# Substitutions in a minibinder against a Bacillales phage protein

The starting design is an 86-residue helical minibinder that rests its first helix, the following loop and its third helix against the target, a phage protein from Bacillales.

Target sequence: MTQYIYIASPKELSTGSFGLNPVSSEQPNVFETELDFAHLSFEDNYDPKSKSRFSYSPHFSFEFQVACSFNFLHLKNGLKGNATDDKCMALLYSYIDEALKSNGFVDYFTCWNGEEELLITNKRSIQWADIKTSYDLVLADREFWEITL

Starting design: SAEEAQSARNLHFLAIAQQLIAIIDEARRERRRYYTDEEIETGLRLIAQLDALLGTVDELYQNEYRFVKAKYLRAKKEGEEDLANQ

Helix 1 runs across the target's Asn29, Phe31, Glu34 and Phe37. The loop reaches the target's Glu12 and Asp44, while helix 3 meets its Tyr4, Glu34 and Lys49. All structures and outcomes here are computed predictions about the interface, not measurements.

Each trial alters the baseline, the best design so far, which is initially the starting design. Residues belong to the binder unless marked as the target's.

## Trial 1: A15I

Problem: Ala15, in helix 1, just grazes target Asn29. Is the A15I variant predicted to be better, worse or tied?

Solution: Far worse. No reliable bound arrangement emerges, perhaps because branched isoleucine needs more room than this target loop leaves.

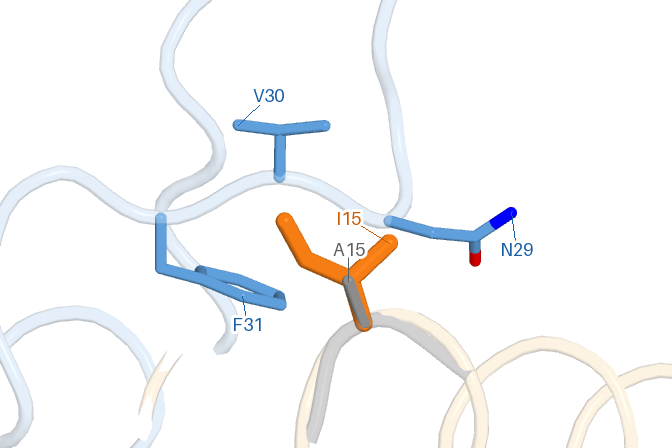
A15I overlaid on the baseline pose, with the old side chain gray, the new one orange, and target Asn29, Val30 and Phe31 blue. Here and below, any dashes link polar atoms that lie close in one sampled model; the description keeps to bonds found in a majority of the models.

## Trial 2: N10P

Problem: Asn10, in helix 1, lies against target Glu34 and hydrogen-bonds to it. Does N10P compromise predicted binding?

Solution: Yes, severely, and the binder's placement becomes uncertain. Proline cannot donate that hydrogen bond and probably distorts the helix too.

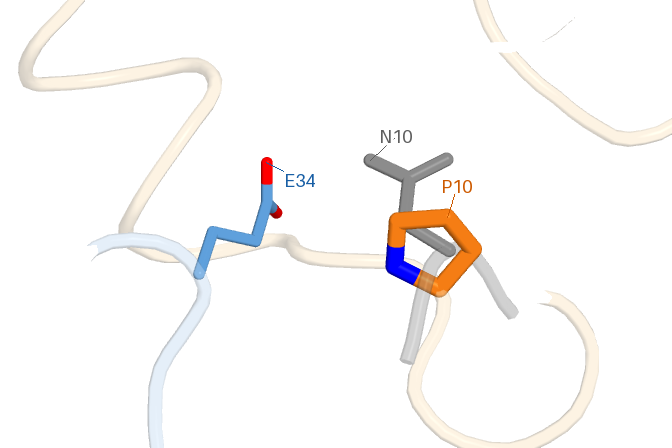
N10P overlaid on the baseline pose, beside target Glu34.

## Trial 3: R31F

Problem: Loop residue Arg31 forms salt bridges with target Glu12 and Asp44, touches target Tyr46 and sits near the like-charged target Arg53. Is R31F expected to give a stronger binder or a weaker one?

Solution: A much weaker one, without a dependable pose. Phenylalanine has no charge to offer the acidic pair, which likely explains the loss.

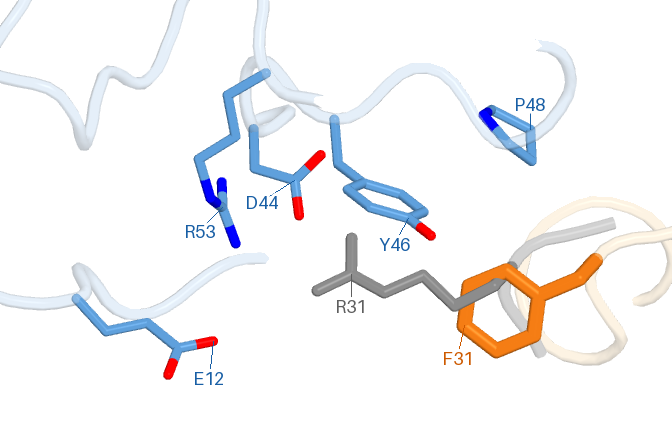
R31F with target Glu12, Asp44, Tyr46, Pro48 and Arg53.

## Trial 4: L14M+R28T+F67W

Problem: In helix 1, Leu14 touches target Phe37 and Arg28 touches target Glu43. In helix 3, Phe67 meets the target's Thr2, Tyr4 and Ser69. After L14M+R28T+F67W, does the modelled binder attach better?

Solution: No, far less well. Met14 retains target Phe37, Thr28 makes no lasting contact, and Trp67 keeps only target Tyr4, adding a hydrogen bond to it. Contacts around target Asn29 and Phe37 also shift. Lost packing may matter, but no substitution can be blamed alone.

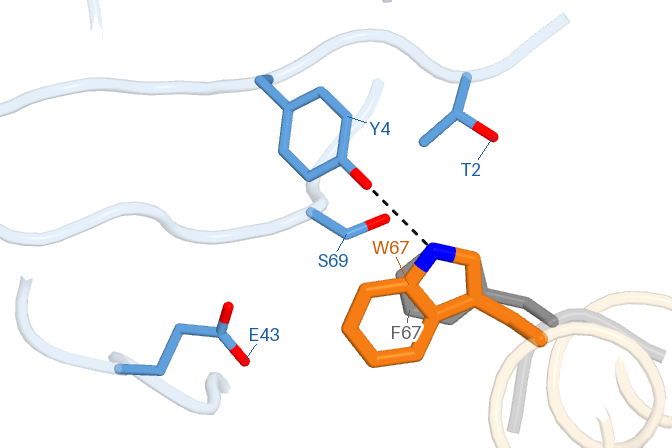
F67W with target Thr2, Tyr4, Glu43 and Ser69.

## Trial 5: L11Y+L14S+D25A

Problem: Along helix 1, Leu11 rests on the target's Phe31, Thr33 and Glu34, Leu14 covers target Phe37, and Asp25 brushes target Ser17. Does L11Y+L14S+D25A rate as better, worse or a tie in the prediction?

Solution: Far worse, with no trustworthy complex. Crowding by tyrosine or loss of hydrophobic cover with serine could contribute, though the three effects are entangled.

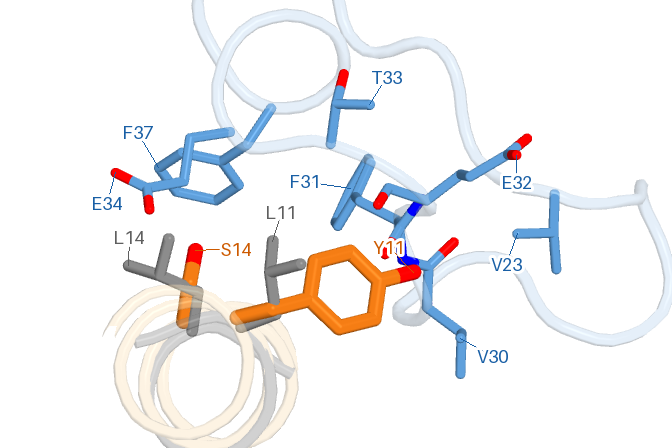
L11Y and L14S overlaid on the baseline pose, near target Phe31, Thr33, Glu34 and Phe37.

## Trial 6: L11F+R33H+F67W

Problem: Leu11 sits against target Phe31 and its neighbours, and Phe67 against target Thr2, Tyr4 and Ser69. Loop residue Arg33 pairs with the target's Asp47 and lies along its Pro48 and Lys49. Is L11F+R33H+F67W predicted to compromise binding?

Solution: Yes, badly, and the binder cannot be placed with confidence. Two side chains grow and a salt-bridging arginine disappears, so the cause remains open.

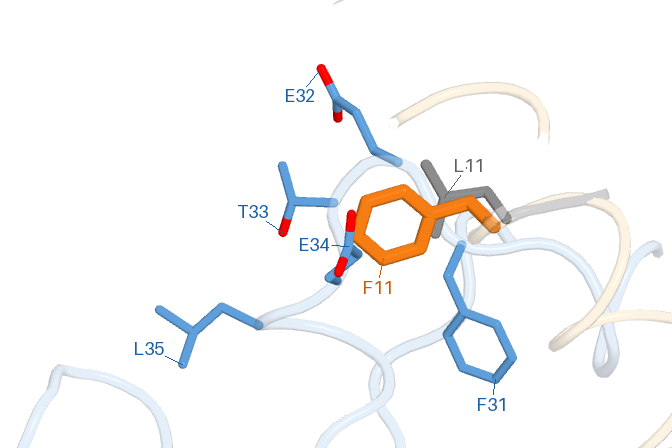
L11F overlaid on the baseline pose, beside target Phe31 through Leu35.

## Trial 7: Y61R+E64R+D82L

Problem: In helix 3, Tyr61 hydrogen-bonds to target Glu34, Glu64 skims target Phe37, and Asp82 forms a salt bridge with target Lys49. Which describes the modelled Y61R+E64R+D82L variant, a stronger binder or a weaker one?

Solution: A far weaker one, whose pose is unresolved. Arginines a helical turn apart might repel each other, but losing the original polar contacts is also a plausible cause.

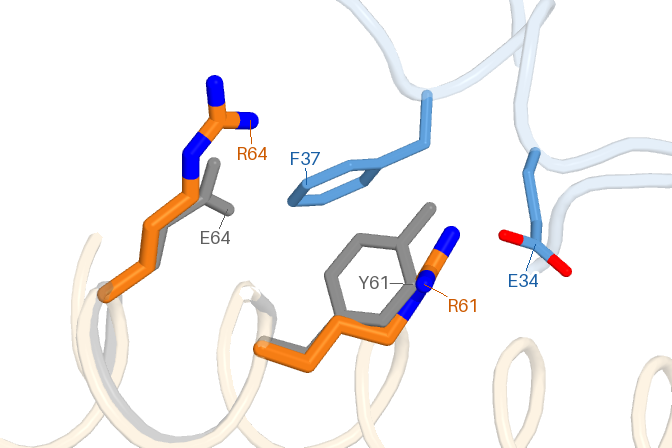
Y61R and E64R overlaid on the baseline pose, near target Glu34 and Phe37.

## Trial 8: Q19D

Problem: Gln19, in helix 1, leans on target Asn29. Is the binder expected to attach better after Q19D?

Solution: No, much less well. Asp19 hydrogen-bonds to target Asn29 and Gln18 reaches target Phe37, so the contacts do not explain the drop. Aspartate's poor helix-forming tendency may play a part.

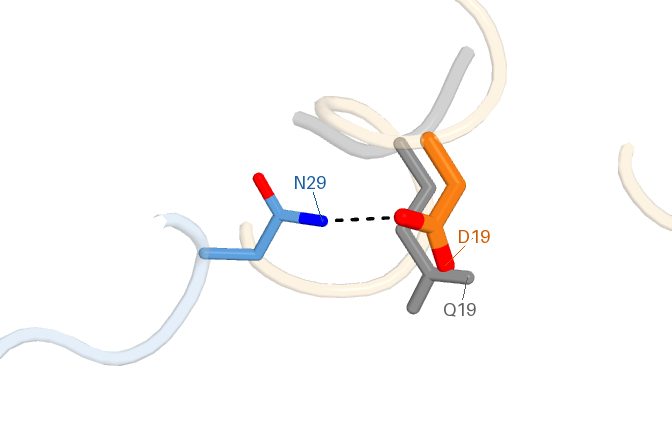
Q19D beside target Asn29.

## Trial 9: E64P

Problem: Glu64, in helix 3, has only marginal contact with target Phe37. Which predicted tag fits E64P: better, worse or tie?

Solution: Worse, by a wide margin, so the starting design remains the baseline. No convincing pose forms, probably because proline disrupts the helix carrying Tyr61 and Phe67.

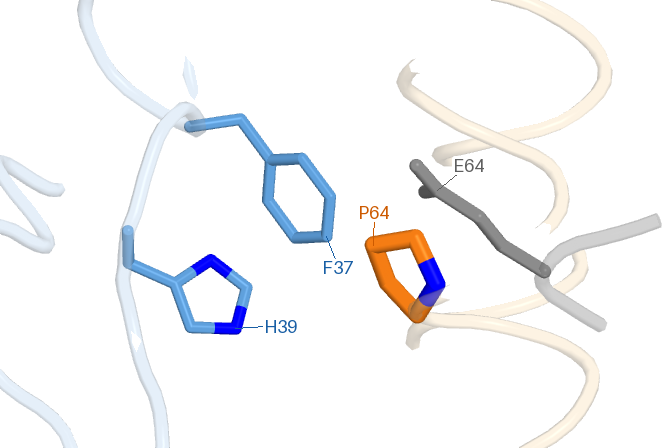
E64P with target Phe37 and His39.

## Trial 10: A15S

Problem: Ala15 lies just within reach of target Asn29. Does A15S compromise computed binding?

Solution: It doesn't; it strengthens it, and A15S enters the baseline. Ser15 hydrogen-bonds to the backbone of target Asn29. Serine seems small enough to fit where isoleucine does not, while giving the target loop a polar partner.

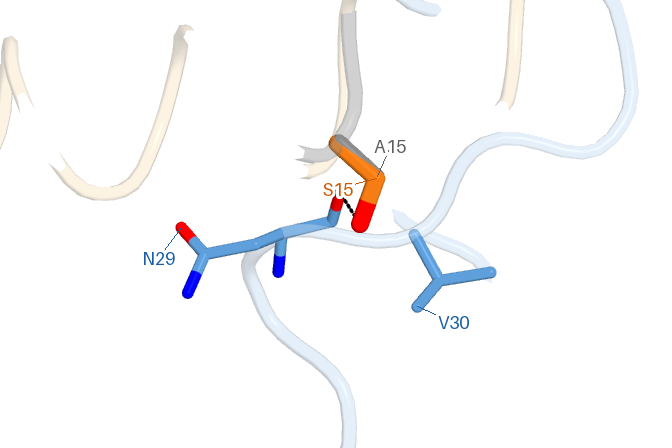
A15S with target Asn29 and Val30.

## Trial 11: A17L

Problem: Ala17, in helix 1, has no consistent contact with the target. Is the A17L variant predicted to bind more strongly than the baseline, or more weakly?

Solution: More strongly, and A17L is carried forward. Leu17 itself only grazes target Phe37, but Ile21 and Glu64 now settle against that ring, and Leu11 reaches target Glu32. The benefit may come from snugger packing around the exposed aromatic side chain.

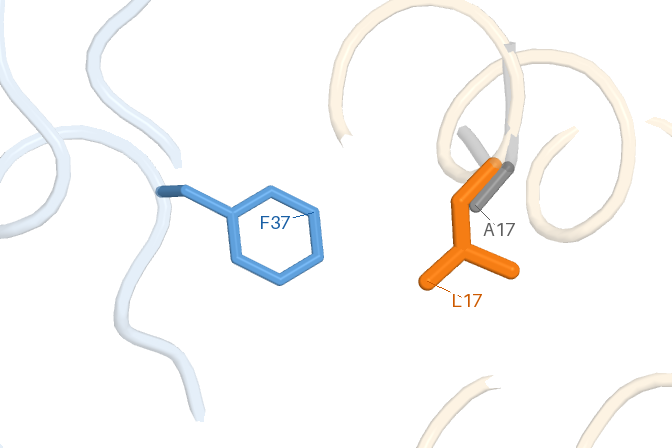
A17L beside target Phe37.

## Trial 12: L14I+R32V+E64I

Problem: Leu14 and Glu64 both contact target Phe37, while loop residue Arg32 brushes target Pro48. After L14I+R32V+E64I, does the modelled binder attach better?

Solution: No, about as before, and the baseline stands. Ile14 touches target Phe31 and Phe37, and Val32 stays peripheral. Ile64 draws back from target Phe37 as Tyr61 meets it. These small packing changes may cancel out.

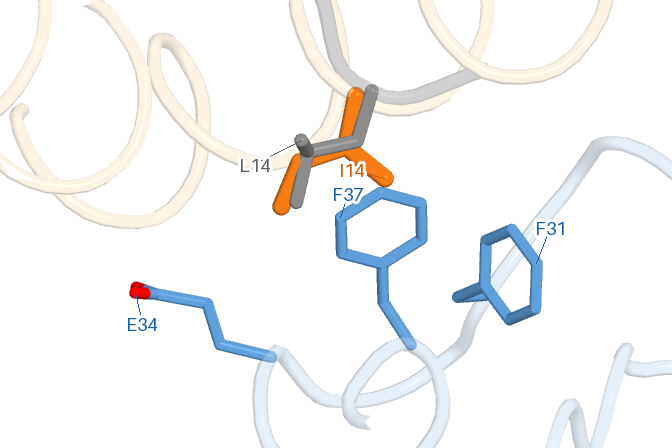
L14I with target Phe31, Glu34 and Phe37.

## Trial 13: L73E

Problem: Leu73, in helix 3, makes no sustained target contact. Is the prediction for L73E better, worse or a tie?

Solution: A tie, so the substitution is not kept. Glu73 also stays clear of the target, which probably explains why the added charge matters little.

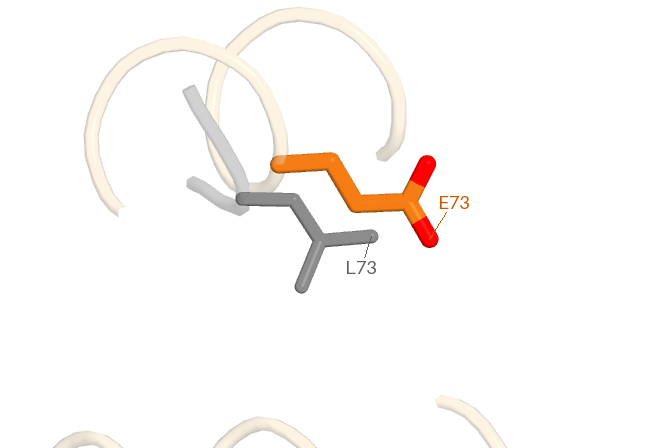
L73E, with no target residue near enough to draw.

## Trial 14: S15V

Problem: Ser15 hydrogen-bonds to the backbone of target Asn29. Is S15V expected to compromise binding?

Solution: Yes, heavily, leaving no well-defined pose. Valine lacks the hydroxyl, but so does the tolerated alanine. The likelier trouble is branching next to the backbone, which valine shares with isoleucine.

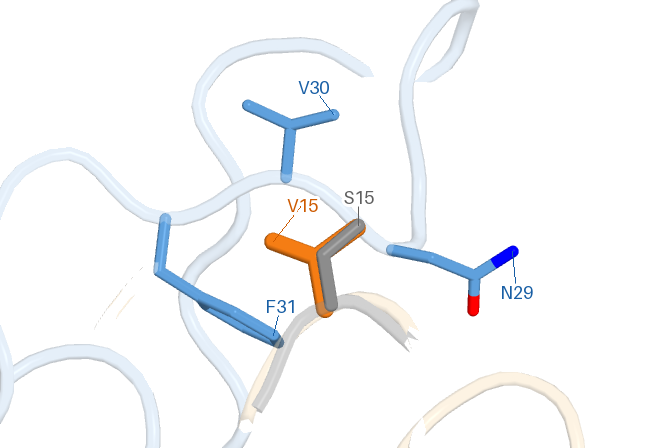
S15V overlaid on the baseline pose, near target Asn29, Val30 and Phe31.

## Trial 15: Q18L

Problem: Gln18, in helix 1, now contacts the target's Leu20, Asn29 and Phe31. Does Q18L give a stronger predicted binder or a weaker one?

Solution: A much weaker one. Leu18 keeps those partners and adds target Phe37, and Ser15 presses against target Asn29. However, Leu11 loses target Phe31 and Glu32, and Gln19 loses target Asn29. Leucine's forked end may fit locally at the cost of unseating the helix.

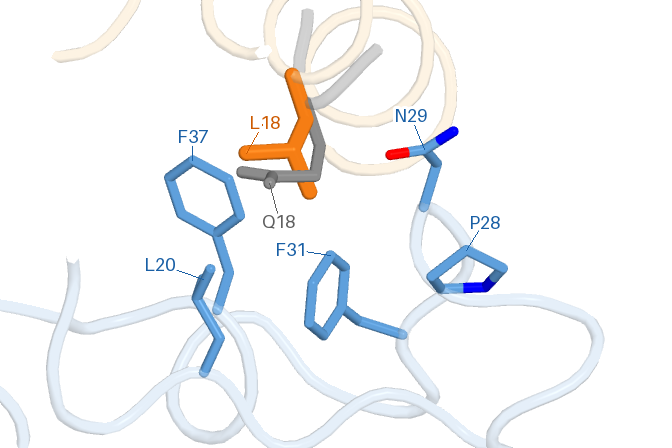
Q18L with target Leu20, Asn29, Phe31 and Phe37.

## Trial 16: R31M

Problem: Arg31 bridges the target's Glu12 and Asp44 while resting on its Tyr46. After R31M, is the binder predicted to attach better?

Solution: No, far less well. Met31 preserves the contact with target Tyr46 but neither salt bridge. Gln18 also loses target Leu20, and Ile21 loses target Phe37. Together with R31F, this suggests that packing cannot replace the positive charge.

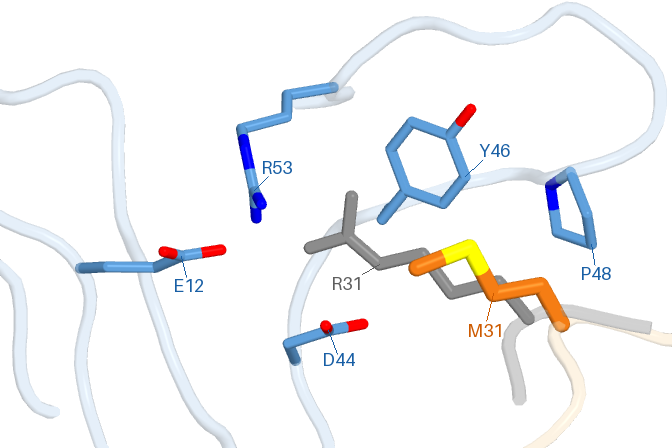
R31M with target Glu12, Asp44, Tyr46, Pro48 and Arg53.

## Trial 17: Q18A+R33I+D82Y

Problem: Gln18 touches target Leu20, Asn29 and Phe31, Arg33 lies along target Pro48 and Lys49, and Asp82 forms a salt bridge with that lysine. Is Q18A+R33I+D82Y computed to be better, worse or tied?

Solution: Better, and all three join the baseline. Ala18 keeps target Asn29 and Phe31, Ile33 keeps target Pro48 and Lys49, and Tyr82 rests on the lysine without a salt bridge. New hydrogen bonds link Asp25 to the backbone of target Ser17, and Glu64 to target His39. The binder may seat more closely, but the credit cannot be divided.

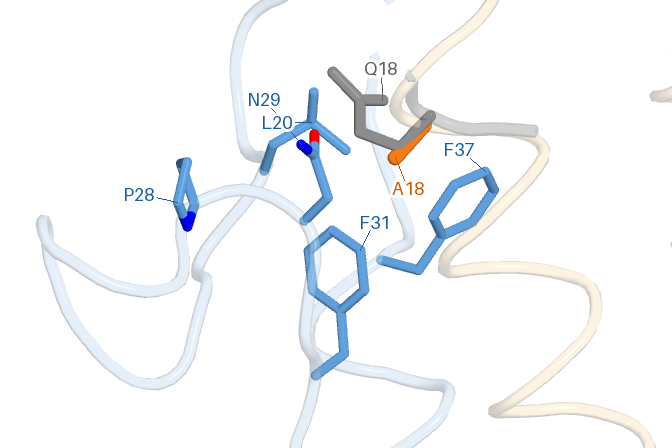
Q18A with target Leu20, Asn29, Phe31 and Phe37.

## Trial 18: A8E+A18V+E64Y

Problem: Ala8, in helix 1, has no regular target partner. Ala18 touches target Asn29 and Phe31, while Glu64 touches target Phe37 and hydrogen-bonds to target His39. Does A8E+A18V+E64Y compromise predicted binding?

Solution: No, it stays about the same, and the baseline is retained. Glu8 remains unengaged, Val18 adds target Leu20 and Phe37, and Tyr64 keeps both partners. Lys71 gains a salt bridge to target Glu43, but Ser15 and Asp25 lose their hydrogen bonds to the target backbone, possibly offsetting the gains.

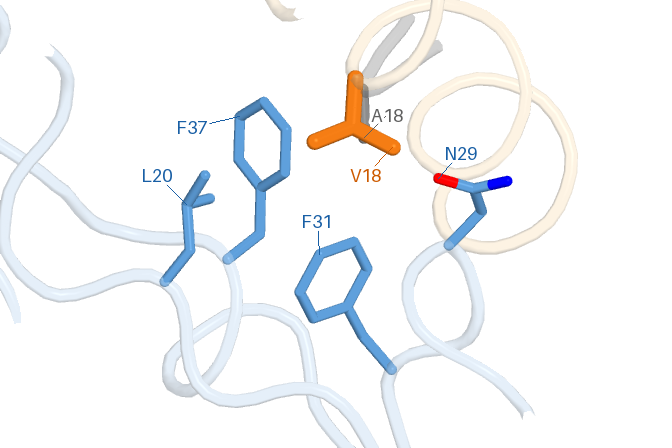
A18V with target Leu20, Asn29, Phe31 and Phe37.

## Trial 19: F67K

Problem: Phe67 lies against the target's strand residues Tyr4 and Ser69. Is the F67K variant expected to be a stronger binder or a weaker one?

Solution: Neither; it is predicted to bind equivalently, and Phe67 stays. Lys67 hydrogen-bonds to target Ser69, while Glu64 loses target Phe37 and His39. The new polar contact may compensate for what is lost.

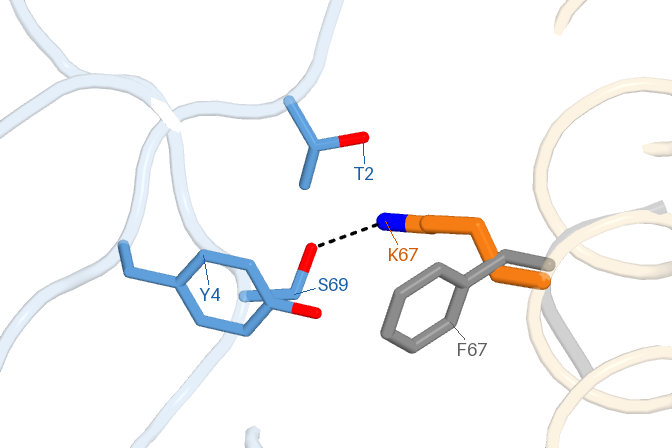
F67K with target Thr2, Tyr4 and Ser69.

## What this target wants

The best design overall is the trial 17 variant, carrying A15S+A17L+Q18A+R33I+D82Y. It is predicted to bind far better than the starting design, with a confidently modelled interface.

Final design: SAEEAQSARNLHFLSILAQLIAIIDEARRERRIYYTDEEIETGLRLIAQLDALLGTVDELYQNEYRFVKAKYLRAKKEGEEYLANQ

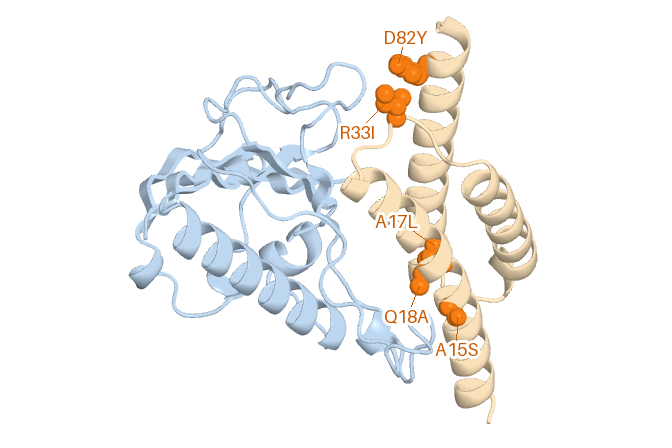
The final complex, with the target pale blue, the binder pale orange and side chains that differ from the start as orange spheres.

The predictions favor a helix 1 that covers target Phe31 and Phe37 with aliphatic side chains: Leu11, Leu14, Leu17 and Ile21. Position 15 needs a small residue, ideally serine, to meet the backbone of target Asn29. Alanine at position 18 does well, though it is tested only in combination.

Polar contacts frame this patch. Ser7, Asn10 and Tyr61 hydrogen-bond to target Glu34, Asp25 to target Ser17, and Glu64 to target His39, while Arg28 pairs with target Glu43. The clearest charge preference is for Arg31 opposite target Glu12 and Asp44. Around target Pro48 and Lys49, uncharged packing by Ile33 and Tyr82 appears sufficient, and position 67 accepts either phenylalanine or lysine.

The predictions disfavor proline at helical positions 10 and 64, branched residues at 15, leucine at 18, aspartate at 19 and hydrophobic replacements for Arg31. They tend to reward added packing when the neighbouring contacts and hydrogen bonds survive.